Shaping a minibinder for a helical site on a Streptococcus phage associated protein

How can a small protein cover a long, oily surface that is bordered by charges? This site on a phage associated protein from Streptococcus poses that problem: its helices display leucines, valines and aromatic rings beside lysines and acidic residues. Every structure and outcome here is computed rather than measured, by predicting each complex and assessing its interface.

Target sequence: MDLKNRLKELRQEKKLTQQELADEMGVAKLTILRWEKGDRQIKPEKAQQLAEYFGVSVGDLLGYESNPLERLESFVDELKEHKDLLGVLDWYTVFDLANDILAIASVEKARWLERLDAGEIDS

Starting minibinder, 92 residues: SEEAKRKMSEAKVVMEAAAEKARKPDLTEEEEDALEKALKDYGQAAINFFNAIIAAGGKDKSPDSKIDFLEAMLLALLDSDRLDMKRHIRNR

Predicted starting complex, target first:
């Protein structure tokens, strides 16, 4: 699994368009799009600029500090906000959804532990 | 299926009590074992609830029942994984 940065989330929290953020950072709009998709690496100088602009650490911006278990807890809370969708799904679909999420979480936990053991992140 | 839902709710209460006691940095082996059992019982109660609904023809269409099931499956895993991660860090 690829580690996803938090640039899109942080931009949306400030209610900025991609063009507005691009203007602020002195880059093309396409660069913002590619950074958000993970198609282009955010170089250290721009990562620092973005982190300072958003008031977060570089590790938080780049997704290195997110505990995957905390992200999954947020996802459970989000499911509760979409009750109407759950009402139309049959029970087998709901069961499959639970198992798919559990399988993804297992992979993310394994990758997070590997990075922790390699000294790439702190607990 | 109402009985299975009640048992899932009871297992949740037991799990939440054990998880609350486990919020400290150091757990005894007895506390870890109790939490692990409570999480397994909660997950199994969710599976039993699902199976009871299927045996009744899937007639419970309630979004709340589906949320309760998803919550039980995901929280039982998340708290089990959290315990596993604590054990991993301690053993480093």
């Amino acid at each position: 699994m690829d580690l996803k940065n938090r640039l899109k989330e942080l931009r949306q929290e400030k209610k900025l368009t991609q063009q507005e953020l691009a203007d602020e950072m002195g880059v093309a709009k396409l660069t913002i799009l590619r950074w958000e998709k993970g198609d282009r690496q955010i170089k250290p100088e721009k990562a620092q600029q973005l982190a300072e602009y958003f008031g977060v650490s570089v590790g938080d911006l780049l997704g290195y500090e997110s505990n995957p278990l905390e992200r999954l807890e947020s996802f459970v809370d989000e499911l509760k906000e979409h009750k109407d969708l759950l009402g139309v799904l049959d029970w087998y679909t709901v069961f499959d959804l639970a198992n798919d999420i559990l399988a993804i979480a297992s992979v993310e936990k394994a990758r997070w532990l590997e990075r922790l053991d390699a000294g790439e992140i702190d607990s | 299926s109402e009985e299975a839902k009640r048992k899932m709710s009871e297992a949740k209460v037991v799990m939440e009590a054990a998880a609350e006691k486990a919020r400290k940095p150091d757990l005894t082996e007895e506390e870890e074992d109790a939490l692990e059992k409570a999480l397994k019982d909660y997950g199994q109660a969710a599976i039993n609830f699902f199976n009871a609904i299927i045996a009744a023809g899937g007639k419970d269409k309630s979004p709340d029942s589906k949320i309760d099931f998803l919550e039980a499956m995901l929280l039982a895993l998340l708290d089990s994984d959290r315990l596993d991660m604590k054990r991993h860090i301690r053993n480093r």

The binder lays its third helix along the site, while its second helix meets target W91, Y92 and F95. Each variant is built on the running best, initially the starting design, and compared with it.

What does D to Q at position 84 do? It is predicted to be harmless, and the running best stays. On the third helix, a salt bridge to target K109 becomes a hydrogen bond, suggesting that a neutral polar group can stand in for the charge.

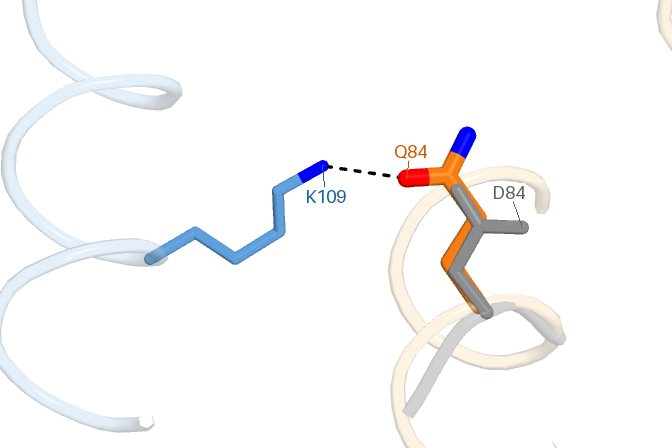
D to Q at position 84, with the old side chain gray, the new one orange and target K109 blue. Throughout, dashed lines are the polar contacts of just the one model drawn; the text goes by what most predictions agree on, which may be fewer bonds.

How does D to Y at position 60 fare? It comes out behind in the prediction and is dropped. This loop position keeps its backbone hydrogen bond to target W91, but binder F50 loses contact with target Y92. The larger ring may disturb packing nearby.

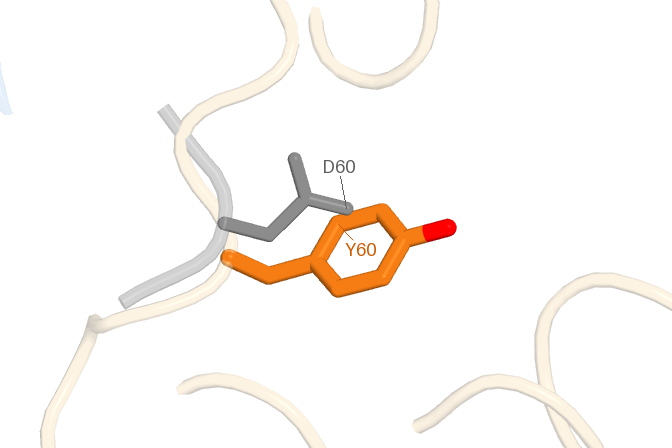
D to Y at position 60, with no target residue near enough to draw.

What about P to A at position 63, L to V at position 78 and I to F at position 89 together? Computed binding goes down, so none is kept. Along the third helix, these positions lose target G87, L69 and S123 respectively, although binder L70 gains target L79. Thinner coverage may be the cause, but no single change can be blamed.

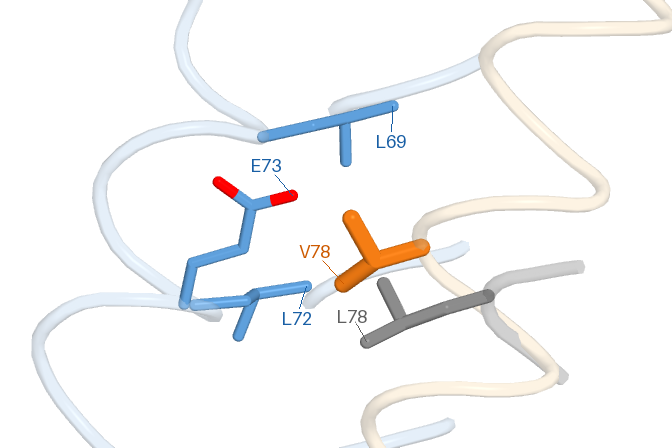
L to V at position 78, beside target L69, L72 and E73.

What follows from I to D at position 67, L to M at position 70 and L to W at position 74? The prediction is about level, and the running best stands. Binder D67 gives up target K80 and L86, binder M70 trades target L86 for L97, and binder W74 loses target L102. The contacts do not explain why these losses are tolerated.

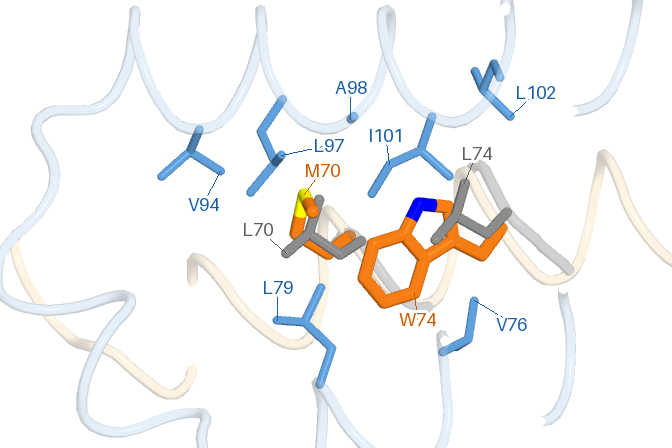
L to W at position 74 and L to M at position 70, among target V76, V94, L97, A98 and I101.

Does D to E at position 81 matter? Computed binding holds steady, and the change is not adopted. The longer acid loses contact with target L69 but keeps the packing and salt bridge with target K109, probably its more important partner.

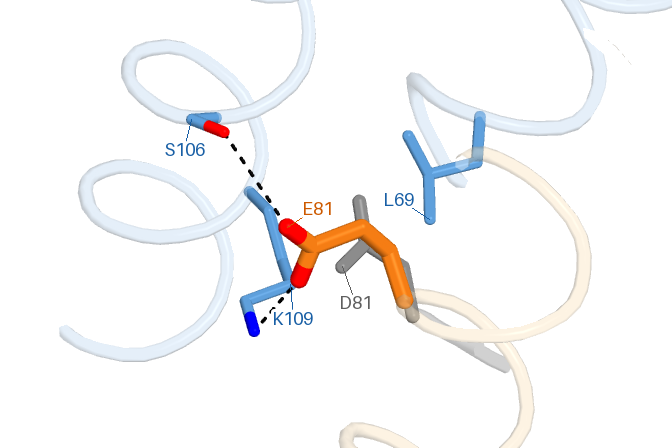
D to E at position 81, with target L69, S106 and K109.

And M to I at position 85? This is predicted to be harmless, leaving the running best in place. Late in the third helix, methionine touches target L69, K109 and W112, whereas the shorter, branched isoleucine reaches only W112.

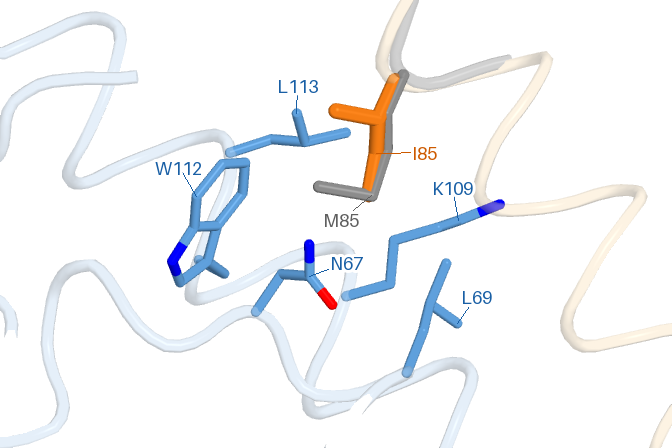
M to I at position 85, near target L69, K109, W112 and L113.

What happens with D to L at position 84? The change is predicted to be harmful and is discarded. Leucine cannot form the salt bridge and only grazes target K109, while binder M73 loses target A98. Since glutamine is tolerated, engaging the lysine seems to matter more than carrying a charge.

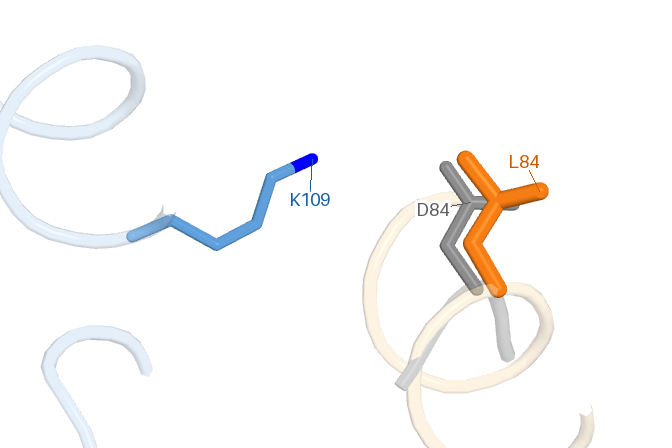
D to L at position 84, next to target K109.

How does L to K at position 77 compare? It comes out far ahead in the prediction and becomes the running best. Leucine, midway along the third helix, rests against target L102. Lysine keeps that contact, extends to target A105 and S106, and forms a hydrogen bond to the serine. Its hydrocarbon stem and polar tip seem to suit a spot where oily surface turns polar. That apparently outweighs the like charge of nearby target K109 and some packing lost by binder L74 and D81.

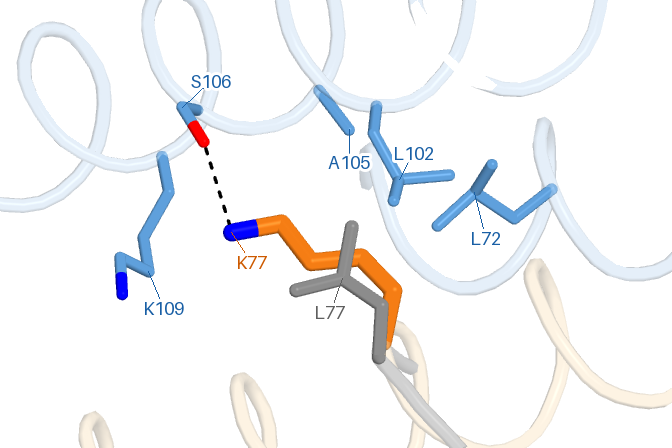
L to K at position 77, with target L72, L102, A105, S106 and K109.

What does I to M at position 53 bring? Computed binding is much the same, so isoleucine stays. Either side chain lies against target W91 from the second helix, and an added contact from binder F49 to that ring brings no evident benefit.

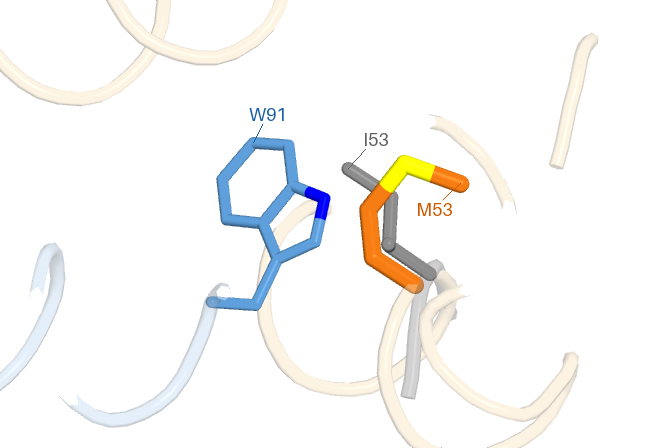
I to M at position 53, beside target W91.

What of F to Y at position 50, K to M at position 66 and D to Y at position 84? The variant roughly ties in the prediction and is set aside. Binder Y50 loses target Y92. Binder M66 keeps the packing on target L86, W91 and V94 but lacks lysine's hydrogen bonds to the target backbone. Binder Y84 replaces its salt bridge with packing against target K109 and L113, so gains and losses may cancel.

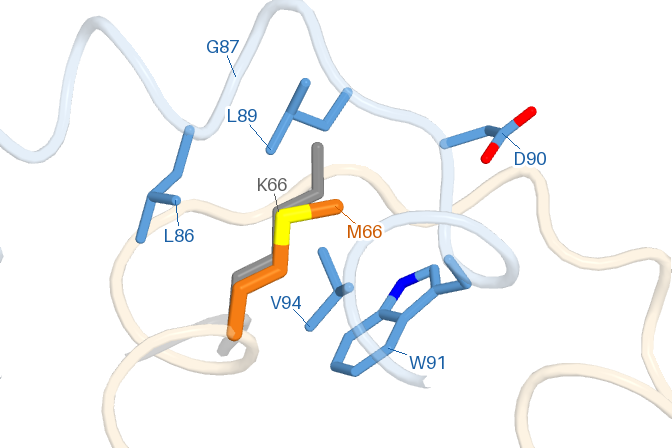
K to M at position 66, among target L86, G87, L89, W91 and V94.

How do F to W at position 50, K to Q at position 61 and R to Y at position 82 fare? Together they are predicted to be harmless, and none is carried forward. Binder W50 retains its aromatic neighbours and adds a hydrogen bond to the backbone of target W91, while binder Y82 forfeits the salt bridge to target E73. Loop position 61 remains at the fringe of the interface.

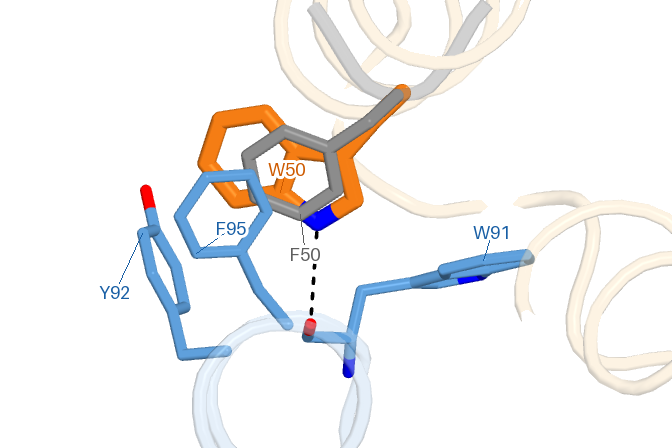
F to W at position 50, with target W91, Y92 and F95.

What does F to Y at position 50 do alone? Computed binding hardly moves, and the running best is unchanged. The ring leaves target Y92 but still meets W91 and F95, which appears to be enough.

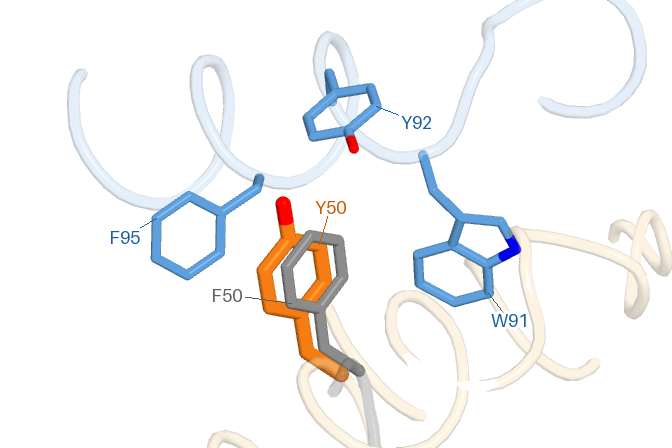
F to Y at position 50, with target W91, Y92 and F95.

Does I to L at position 67 make a difference? Computed binding goes up, and this variant takes over as the running best. Leucine keeps isoleucine's contacts with target K80, K83 and L86 and adds L79. Further along the third helix, binder L75 gains target V76 and binder K77 gains target L72, though binder K66 loses its hydrogen bond to target L86. Moving the side chain's branch outward may let the helix settle more closely.

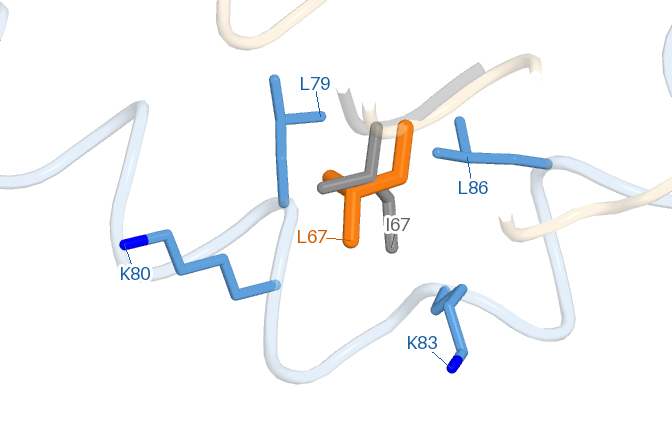
I to L at position 67, against target L79, K80, K83 and L86.

What about F to A at position 49? The prediction is essentially unchanged, and phenylalanine stays. This second-helix ring only brushes target W91, so little seems lost when alanine makes no lasting contact.

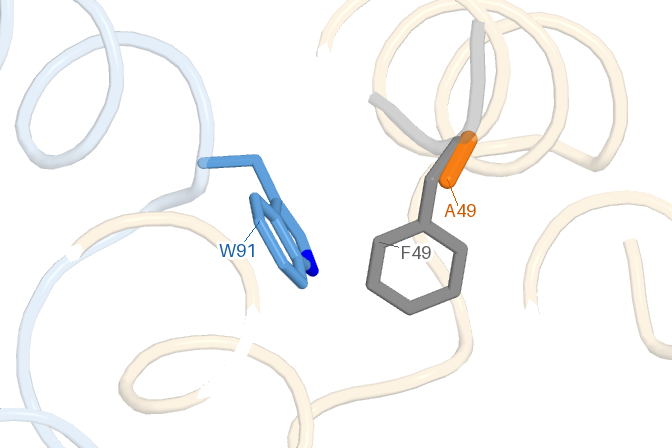
F to A at position 49, near target W91.

And A to E at position 17? It is predicted to be harmless but is not retained. Neither residue engages the target from the first helix. Binder K77 loses its packing against target S106 without apparent cost.

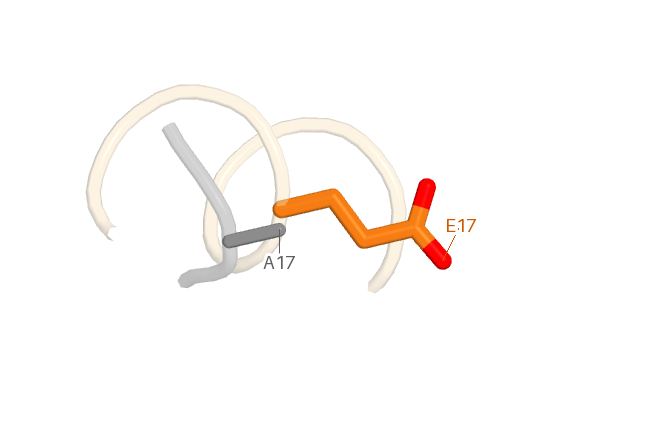
A to E at position 17, with no target residue close enough to show.

What comes of P to E at position 63? The variant finishes level in the prediction, so proline remains. At the start of the third helix, glutamate keeps target K83 and exchanges target G87 for the target's D84. Binder K66 regains its hydrogen bond to target L86, while binder D64 loses packing against target K83.

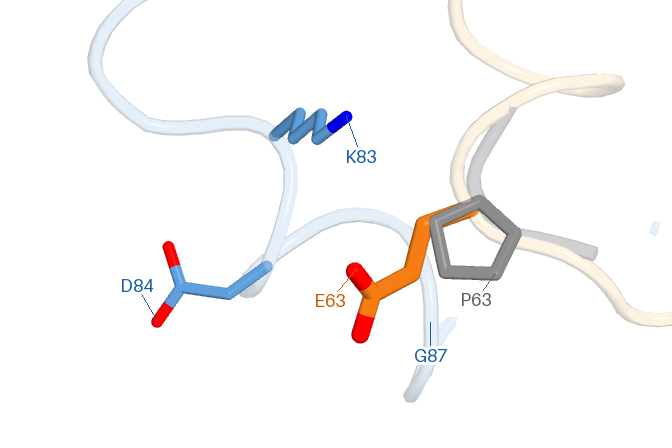
P to E at position 63, with target K83, D84 and G87.

How do I to M at position 54, K to L at position 66 and D to N at position 81 compare? They come out far behind in the prediction and are rejected. In the running best, binder I54 touches target Y92, binder K66 donates hydrogen bonds to the backbone of target G87 and L89, and binder D81 pairs with target K109. The variant cannot be placed reliably on the target, so its contacts are unknown. Removing polar anchors at separate points may be too costly, but the individual effects cannot be told apart.

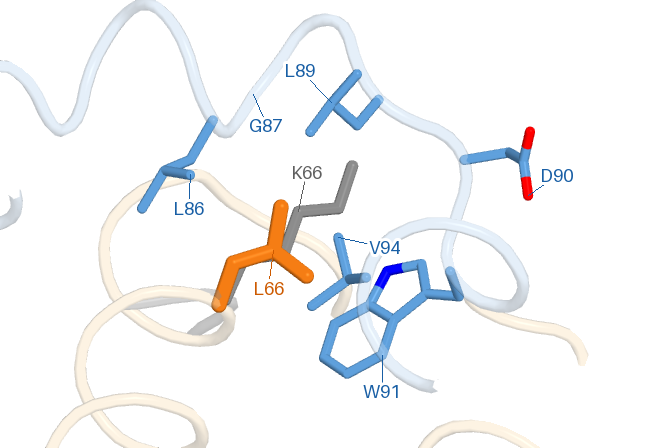
K to L at position 66, with target L86, G87, L89, W91 and V94.

What results from L to A at position 39, F to Y at position 50 and M to I at position 85? The combination is predicted to be helpful and becomes the running best. Position 39, on the second helix, has no stable target contact before or after. Binder Y50 loses target Y92, binder I85 loses target P68 while keeping L69, K109 and W112, and binder K77 loses packing against target A105 and S106. These contacts do not explain the gain. The changes at 50 and 85 are each neutral alone on earlier designs, but the change at 39 is never tested alone and cannot take the credit.

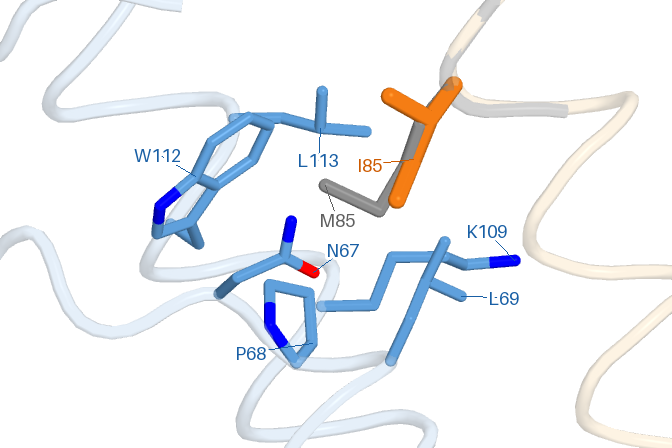
M to I at position 85, among target P68, L69, K109, W112 and L113.

This variant is the best overall and stands far ahead of the start in the prediction. It carries A39, Y50, L67, K77 and I85.

Final sequence: SEEAKRKMSEAKVVMEAAAEKARKPDLTEEEEDALEKAAKDYGQAAINFYNAIIAAGGKDKSPDSKLDFLEAMLLAKLDSDRLDIKRHIRNR

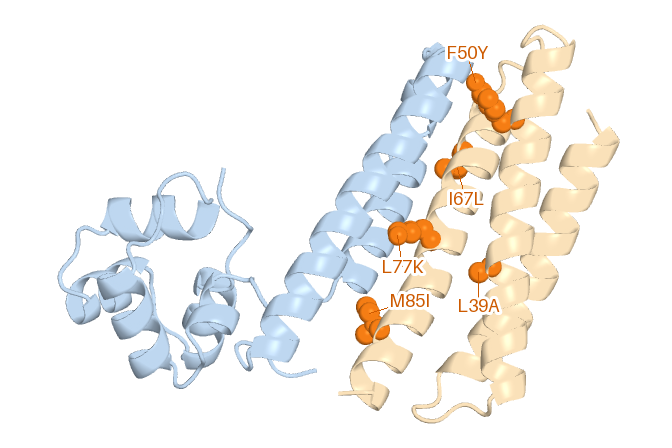
The whole final complex, with the target pale blue, the binder pale orange and side chains that differ from the start as orange spheres.

For this target, the predictions favor a long helix with a hydrophobic face. Binder L67, F69, L70, M73, L74 and L78 cover the oily stretch that includes target L72, V76, L79, L86, V94, A98 and I101, with leucine preferred to isoleucine at 67. At binder position 77 they strongly favor lysine over leucine, probably because it both packs against target L102 and reaches S106 with a polar tip. Binder position 50 accepts different aromatic rings against target W91 and F95, and position 85 accepts methionine or isoleucine against target W112.

Around that face, the predictions favor keeping polar partners: binder K66 for the target backbone at G87 and L89, an acid at binder position 81 for target K109, and a side chain at binder position 84 that still engages that lysine. They argue against leucine at 84 and tyrosine at 60 in the binder. They also disfavor the binder combination of A63, V78 and F89, and most strongly that of M54, L66 and N81.